Biochemist: The target is a DUF4431 domain-containing protein from Devosia, possibly just one domain of it, and the design is a 94-residue minibinder.

Target sequence: MRFHGVVIGATMAVLAGAPTQGQEQCLAADAPATLTGFLVTGIFPGPPEFGSVQKGDAPYEAQFLYMLEPVCTGAVGPLQIVQLACADTPLAAGEAIAVSGTLFEAHTGYHRAPLLLACD

Starting binder: QSEESEEEAEELLKKIFKFLKKMKKSLKRVSPQDLAQLHFDVIIAQEEYNVEYIKFLVLEVIEVLEKILKKTKDPETKKLIRFFLKDLIAELEQ

Backbone model:
């Protein structure tokens, strides 16, 4: 009974752990960040309903950074995956990449993870 | 269950099993990028499918990951596999 919609990728975060929080600054929305990880992608249903390509929603590719270790994020707990909003920045899969930008919280149907990086 | 989720998840499941089959043929060629993408795909599939199908998928992924762990000498690959296995084992115990 775990279905009934792929929610925004809250489950993309690592399992709830108790990382050592006192050793580094947590990621915060509206803050600059440089994150390192692997580019991973998925195809998701987009407008108008963000629900089903089969019912006529336009497919779109979403890009994510799979980080090497979970990173603390204040209210949402540790995350290993951040969505990338990098429309004008070419990114390559393969080796680990470093991406800089400004963090923001999900607020549209295009946003499939709780936290996103708007790339510089 | 939403039909839109089932059809998209079926494509994803086919992608995952095809990926696993390819990895089995060449365990030493599995890269950290491959593992990151596989882990992401499995996370998405877990949101789309019922518990019975997910358990079959998870057991197959665990089997392949353990084989890769025994063959790989790359520390980054080992680290990602151990993290991935920890995540999957926690899912089975729920």
């Amino acid at each position: 009974m775990r279905f009934h919609g792929v929610v925004i990728g809250a489950t993309m975060a690592v399992l709830a752990g108790a990382p050592t929080q006192g050793q580094e600054q947590c990621l915060a929305a509206d803050a600059p960040a440089t994150l390192t990880g692997f580019l991973v992608t998925g195809i998701f249903p987009g407008p108008p309903e963000f629900g089903s390509v089969q019912k006529g929603d336009a497919p779109y590719e979403a890009q994510f950074l799979y980080m090497l270790e979970p990173v603390c994020t204040g209210a949402v707990g540790p995350l290993q995956i951040v969505q990338l909003a990098c429309a004008d920045t070419p990114l390559a899969a393969g080796e680990a990449i470093a991406v800089s930008g400004t963090l923001f919280e999900a607020h549209t149907g295009y946003h499939r993870a709780p936290l996103l990086l708007a790339c510089d | 269950q939403s039909e839109e989720s089932e059809e998209e998840a079926e494509e994803l499941l086919k992608k995952i099993f095809k990926f696993l089959k390819k990895m089995k043929k060449s365990l030493k060629r599995v890269s950290p990028q491959d593992l990151a993408q596989l882990h992401f795909d499995v996370i998405i599939a877990q949101e789309e499918y019922n518990v019975e199908y997910i358990k079959f998928l998870v057991l197959e992924v665990i089997e392949v990951l353990e084989k890769i762990l025994k063959k790989t000498k790359d520390p980054e690959t080992k680290k990602l596999i151990r993290f991935f296995l920890k995540d999957l084992i926690a899912e089975l115990e729920q």

Where does the binder sit?

Structural biologist: Against a largely nonpolar strand surface that includes target Phe38, Val40, Phe44 and Tyr66, mainly using its second and fourth helices. All structures and binding outcomes here are computed rather than measured.

Biochemist: In the first trial, which way, if any, does Ser2Asn/Gln33Tyr move binding?

Structural biologist: Predicted binding stays about level. Binder Tyr33 lies against target Phe38, Ala93 and Gly94 as glutamine does, but gives up the hydrogen bonds to the target's Leu39 and Gly94 backbone. The binder shifts, and its Glu7 leaves target Gln54. Position 2 has no lasting contact either way.

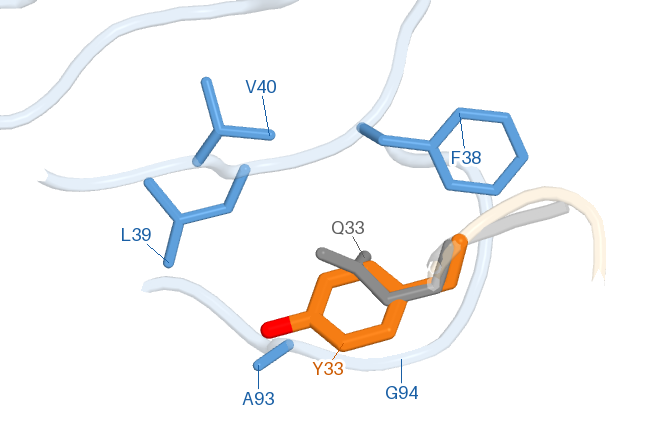
Gln33Tyr near target Phe38, Ala93 and Gly94, with the old side chain gray, the new one orange and target residues blue. In every panel, a dashed line is a polar contact in that particular model; the discussion ignores those that don't recur across predictions.

Biochemist: Does Glu4Met/Leu12Trp/Gln33Tyr make a weaker binder?

Structural biologist: No, a roughly equivalent one in the prediction. Binder Trp12 reaches target Phe44, and Tyr33 keeps the bond to target Leu39 this time. Position 4, however, trades contact with target Lys55 for a graze of Gly51. Gains and losses may cancel.

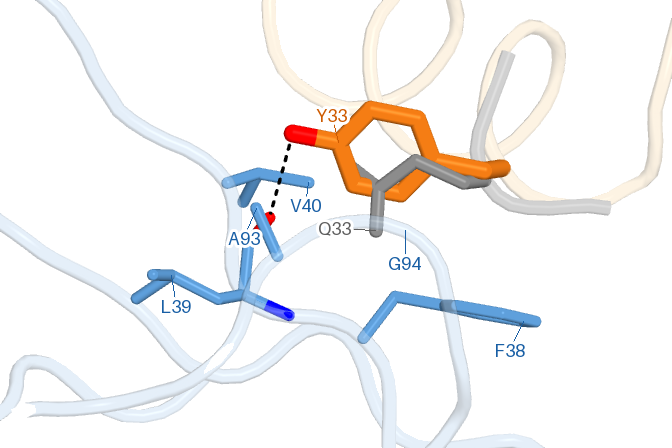
Gln33Tyr beside target Phe38, Leu39 and Gly94.

Biochemist: I need something at least as good as the current lead. Does His39Ile/Glu76Phe clear that bar?

Structural biologist: No, it is predicted to fall short. Binder Ile39 still touches target Tyr66, but lacks histidine's ring and hydrogen bond. Phe76 gains packing against target Phe38 and Leu68, while binder Phe83 slips off target Gln80. Either swap could be responsible.

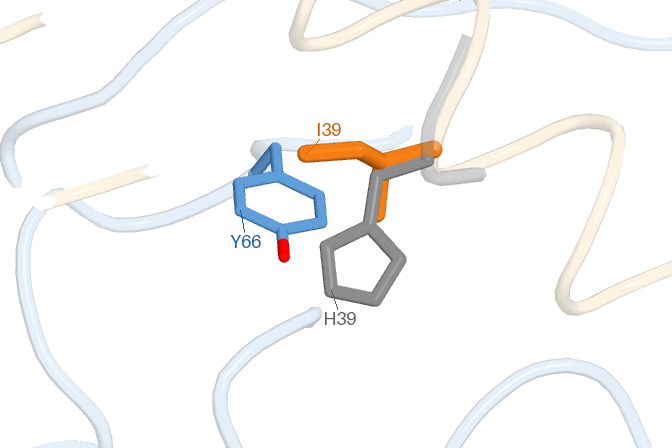
His39Ile next to target Tyr66.

Biochemist: Does Glu7Ser/Glu47Thr/Phe83Thr sacrifice binding strength?

Structural biologist: Yes, a great deal of predicted strength. Binder position 7 loses its hydrogen bond to target Gln54, position 47 its faint contact with Arg2, and position 83 its packing against Pro70 and Gln80. The shorter side chains may simply lack the reach.

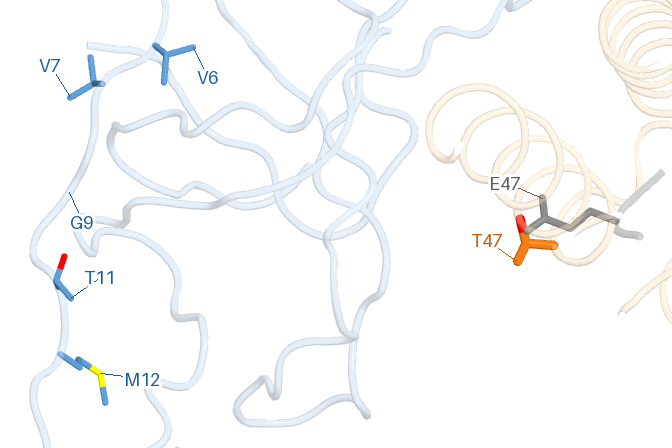
Glu47Thr with target Val6, Val7 and Met12.

Biochemist: In what direction would Ser2Asn/Pro32Ala/His39Phe move binding?

Structural biologist: Upward, by prediction, so this becomes the current lead. Binder Ala32 keeps proline's contact with target Phe38, and Phe39 rests against target Tyr66 without histidine's hydrogen bond. The binder resettles, bringing its Phe40 onto target Phe44 and its Glu76 onto target Leu68. A nonpolar ring may suit Tyr66, and alanine may steady the helix, but neither swap is isolated.

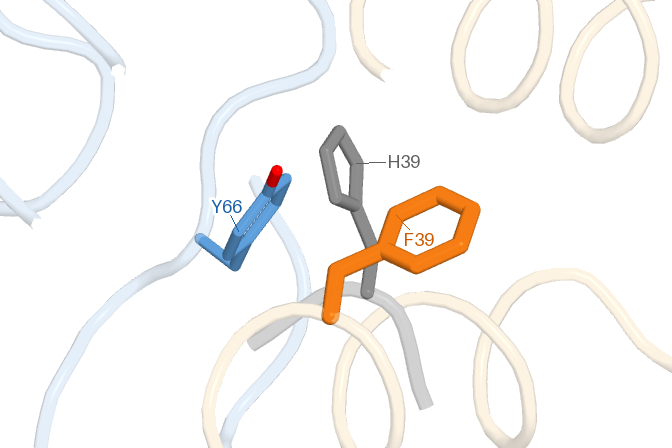
His39Phe next to target Tyr66.

Biochemist: On that new lead, does Leu12Trp/Phe84Gln weaken binding?

Structural biologist: Yes, it is modelled as much weaker. Binder Trp12 finds no lasting partner. Gln84 hydrogen-bonds to target Tyr66, which phenylalanine only brushes, yet binder Phe40, Glu76 and Leu80 lose contact with target Phe44, Leu68 and Phe38, respectively. Perhaps Phe84 supports the binder's own helix packing.

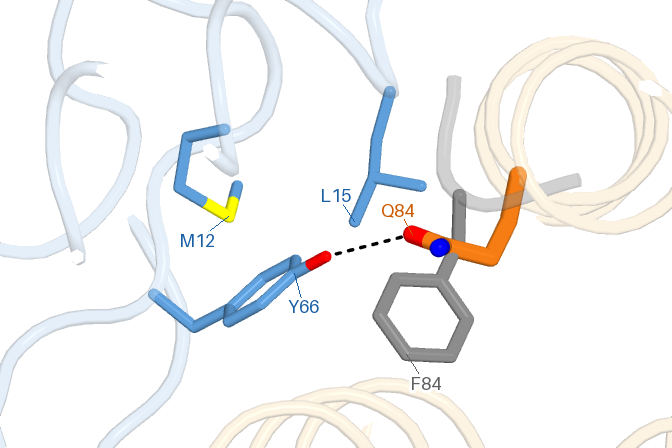
Phe84Gln with target Met12, Leu15 and Tyr66.

Biochemist: Is Glu4Ser/Gln33Tyr at least as good as the current lead?

Structural biologist: It roughly matches it in the prediction, and the lead stays. Binder Ser4 keeps target Lys55 but loses Gln54. Tyr33 again covers glutamine's patch without the backbone bonds, so its larger surface may compensate for them.

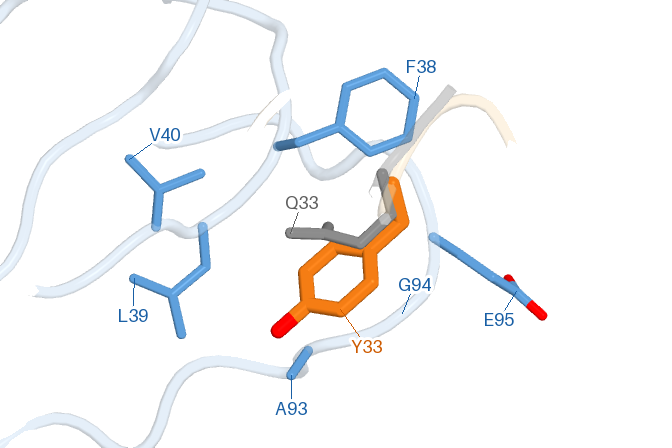
Gln33Tyr beside target Phe38, Ala93 and Gly94.

Biochemist: Does Phe19Leu/Phe83Thr/Asp87Arg cost any strength?

Structural biologist: No, computed strength is about preserved. Binder Thr83 only skims target Leu68, Pro70 and Gln80, where phenylalanine rests on Glu69 and Pro70. Arg87 just reaches target Thr11, Met12 and Leu15, and position 19 stays off the interface. So the ring at 83 is dispensable, at least in this combination.

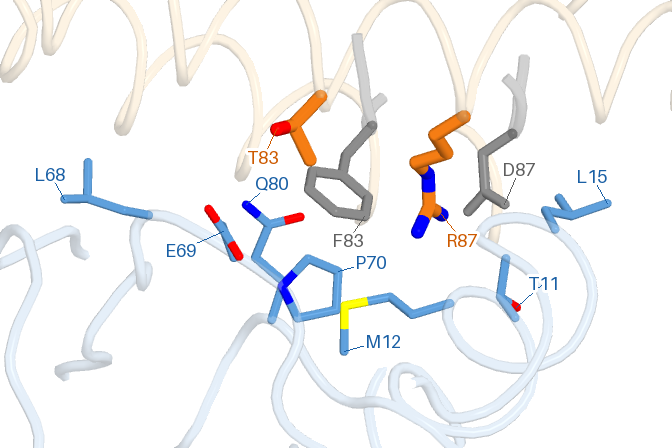
Phe83Thr and Asp87Arg with target Met12, Leu15, Leu68 and Pro70.

Biochemist: Which way does Phe84Val/Asp87Leu take binding?

Structural biologist: Sharply downward in the prediction, with no reliable placement of the binder from which to read contacts. In the lead, binder Phe84 only grazes target Tyr66 and Asp87 has no lasting partner. Damage to the binder's own packing is possible, but that is an inference.

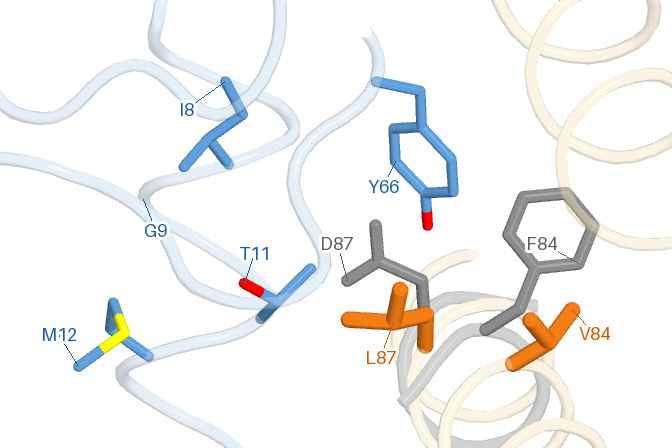
Phe84Val and Asp87Leu with target Ile8, Met12 and Tyr66.

Biochemist: Would Gln33Asn/Leu80Trp be a weaker binder?

Structural biologist: Yes, far weaker, as modelled. In the lead, binder Leu80 nestles against target Phe38, Tyr66 and Leu68. In the variant the binder moves, leaving Trp80 at target Leu79 and Pro114, and Asn33 at target Pro70. Tryptophan may be too bulky for leucine's place.

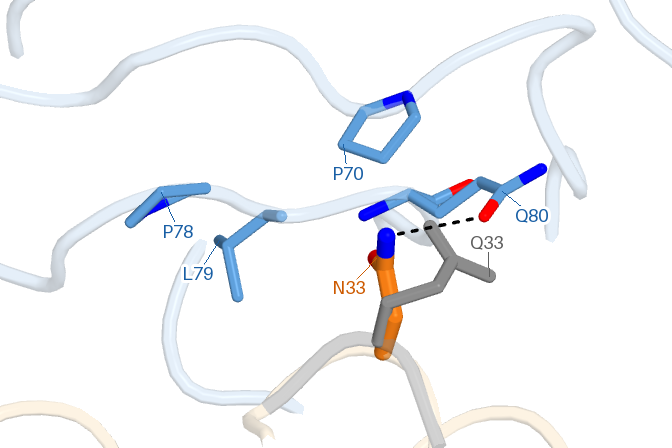
Gln33Asn near target Pro70, Leu79 and Gln80, with the old binder overlaid on the new pose.

Biochemist: Does Glu8Ser/Phe83His/Asp87Asn measure up to the current lead?

Structural biologist: No, it is expected to fall far short. Binder Ser8 loses glutamate's hydrogen bonds to target Ser52 and the Val53 backbone. His83 leaves target Glu69 and Pro70 to bond with Tyr66 and Gln80, while Asn87 finds no partner. The new bonds may favor a poorer seating, since binder Phe40 also leaves target Phe44.

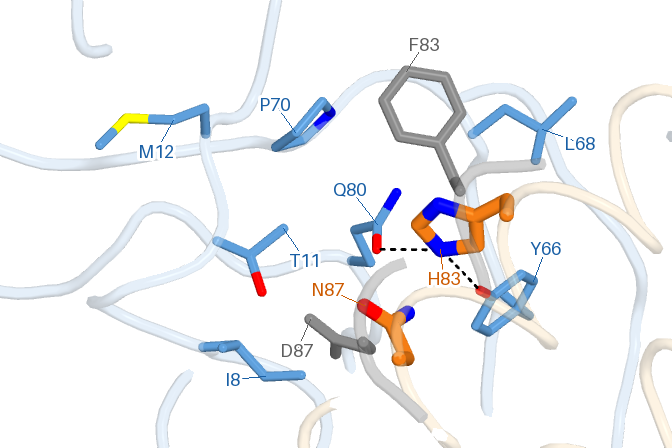
Phe83His and Asp87Asn with target Tyr66, Pro70 and Gln80.

Biochemist: Does Gln1Lys/Ile43Val/Leu80Lys give up strength?

Structural biologist: Yes, the predicted loss is large. Binder Lys80 holds none of leucine's contacts, and Val43 loses isoleucine's light touch on target Tyr66 and Ile81. Position 1 remains free. Burying a charge in leucine's nonpolar niche would be costly, which may explain why the binder moves.

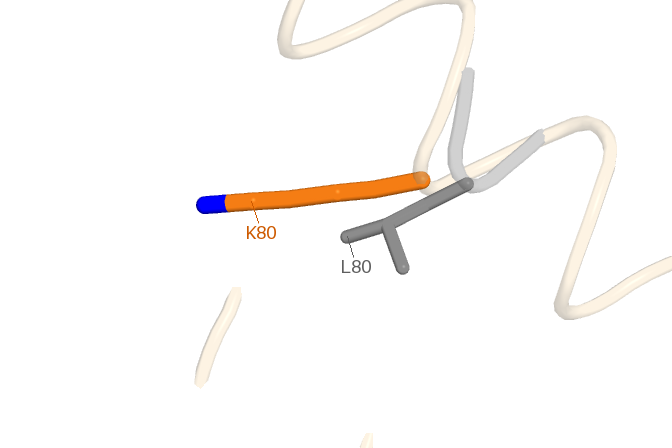
Leu80Lys, with the old binder overlaid on the new pose and no target residue near enough to draw.

Biochemist: In what direction, if any, does Gln33Asn/Ile44Asn move binding?

Structural biologist: Predicted binding stays about where it is. Binder Asn33 keeps glutamine's packing and backbone bonds, while Asn44 only brushes target Phe44, which isoleucine rests against. An amide of either length seems to serve at 33, pointing to Trp80 as the likelier cause of the earlier Gln33Asn/Leu80Trp loss.

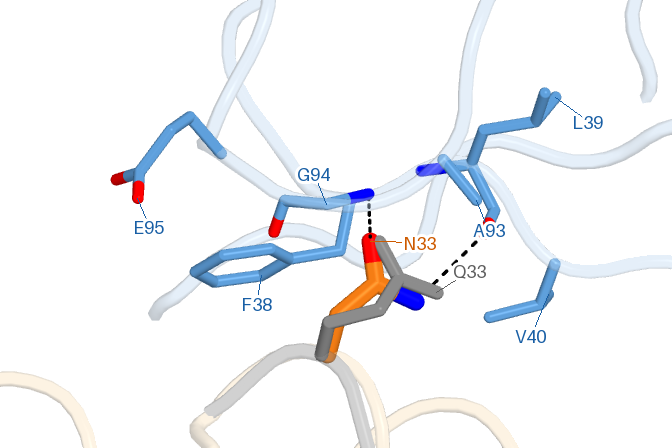
Gln33Asn beside target Phe38, Leu39 and Gly94.

Biochemist: Does Ala36Trp/Phe83Ser make the binder weaker?

Structural biologist: Yes, much weaker by prediction, and no dependable binding arrangement emerges. In the lead, binder Ala36 sits close against target Phe38 and Tyr66, probably leaving no room for tryptophan. Serine also removes the ring that rests on target Pro70, so the blame cannot be assigned cleanly.

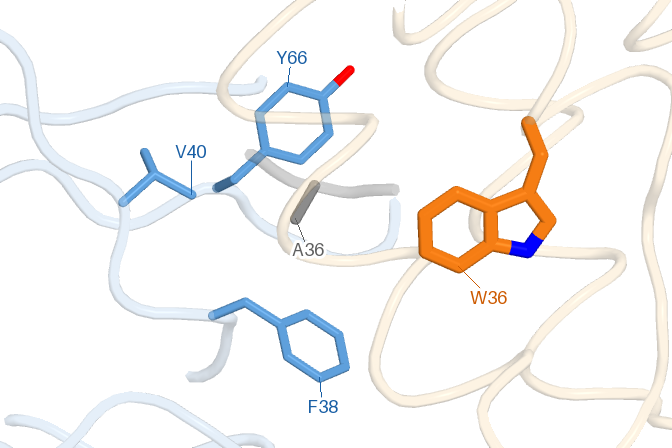
Ala36Trp with target Phe38, Val40 and Tyr66, the variant overlaid on the earlier design's pose.

Biochemist: Is Glu7Ser/Glu11Lys at least the equal of the current lead?

Structural biologist: Yes, it is predicted to surpass it, and becomes the current lead. The swapped residues' contacts don't explain why: binder position 7 still only grazes target Gln54, and position 11 has no lasting partner. Elsewhere, binder Glu8 gains packing against target Val53, and binder Glu48 meets target Phe44 and forms a salt bridge with Arg112. Making this acidic stretch of the binder less negative may help indirectly.

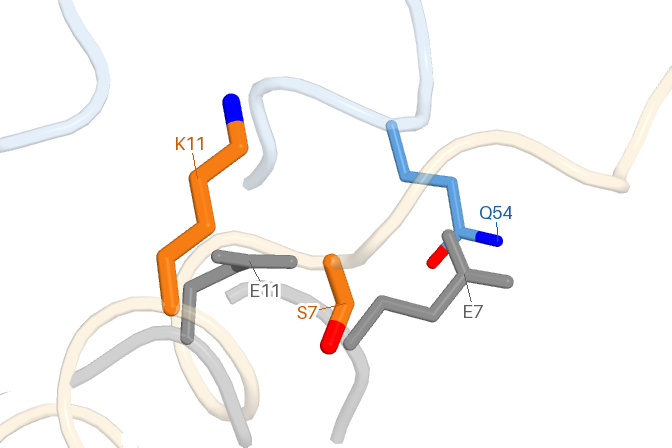
Glu7Ser and Glu11Lys with target Gln54, the old binder overlaid on the new pose.

Biochemist: From there, does Gln33Lys/Phe39Lys sacrifice strength?

Structural biologist: Yes, heavily, in the prediction. Binder Lys33 keeps the bond to target Leu39, but loses the Gly94 bond and the packing against Phe38 and Ala93. Lys39 still touches target Tyr66, though with a flexible, charged chain instead of a ring. Charges probably suit this nonpolar surface poorly.

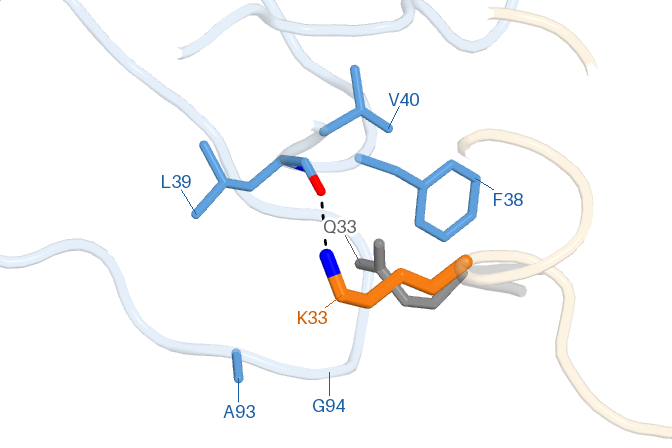
Gln33Lys beside target Phe38, Leu39 and Gly94.

Biochemist: Which way does Ile44Val/Phe84Gln move binding?

Structural biologist: Downward, as computed. Binder Val44 keeps target Phe44 and adds Phe3, and Gln84 again bonds to target Tyr66. But the binder shifts, breaking its Glu48 salt bridge and the bond from its Tyr49 to the target's Ile43 backbone. Every variant replacing Phe84 fares worse, which suggests a supporting role, though it is never swapped alone.

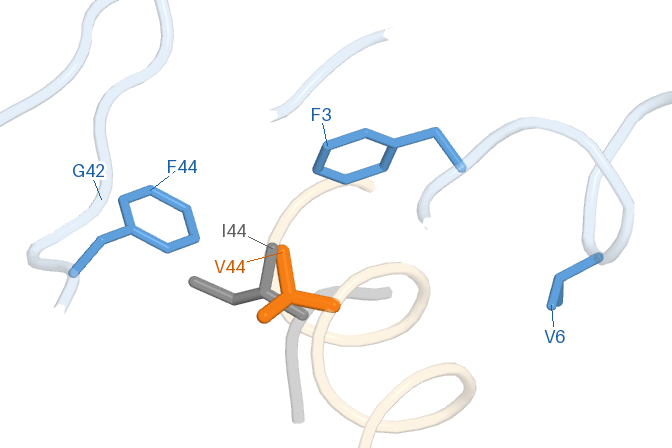
Ile44Val with target Phe3, Val6 and Phe44.

Biochemist: Which design comes out best overall?

Structural biologist: The one carrying Ser2Asn/Glu7Ser/Glu11Lys/Pro32Ala/His39Phe. It is predicted to bind better than the start, with a confidently modelled interface.

Final binder: QNEESESEAEKLLKKIFKFLKKMKKSLKRVSAQDLAQLFFDVIIAQEEYNVEYIKFLVLEVIEVLEKILKKTKDPETKKLIRFFLKDLIAELEQ

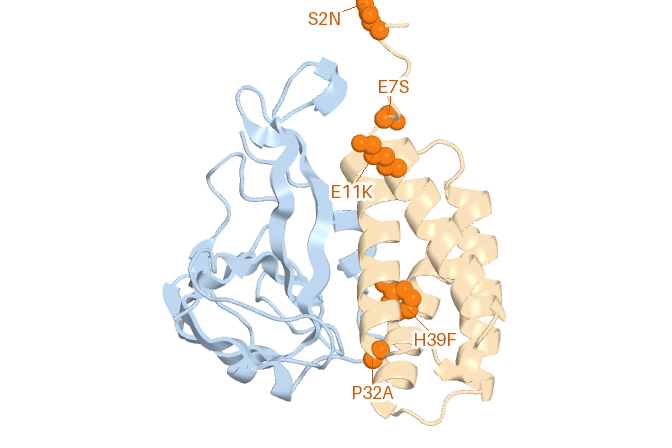
The final complex, with the target pale blue, the binder pale orange and side chains that differ from the start as orange spheres.

Biochemist: So what does this target want from a binder?

Structural biologist: The predictions favor a close nonpolar fit around target Phe38 and Tyr66: small Ala32 and Ala36, an aromatic ring at binder position 39, and medium-sized Leu80. Binder Phe40, never swapped, covers target Val40, Phe44, Phe64 and Ile81, and Phe84 seems worth keeping despite its slight contact.

Around that core, they favor an amide or tyrosine at binder position 33. The best design also has Gln37 and Tyr49 bonding to the target's backbone, Glu48 paired with target Arg112, and Glu8 against target Val53. Positions 44 and 83 tolerate smaller, polar residues in some combinations.

They disfavor tryptophan at 36 or 80, lysine at 33, 39 or 80, and trading the rings at 83 or 84 for a hydrogen bond to target Tyr66. Since the swaps all come in groups, each single-position preference remains an inference.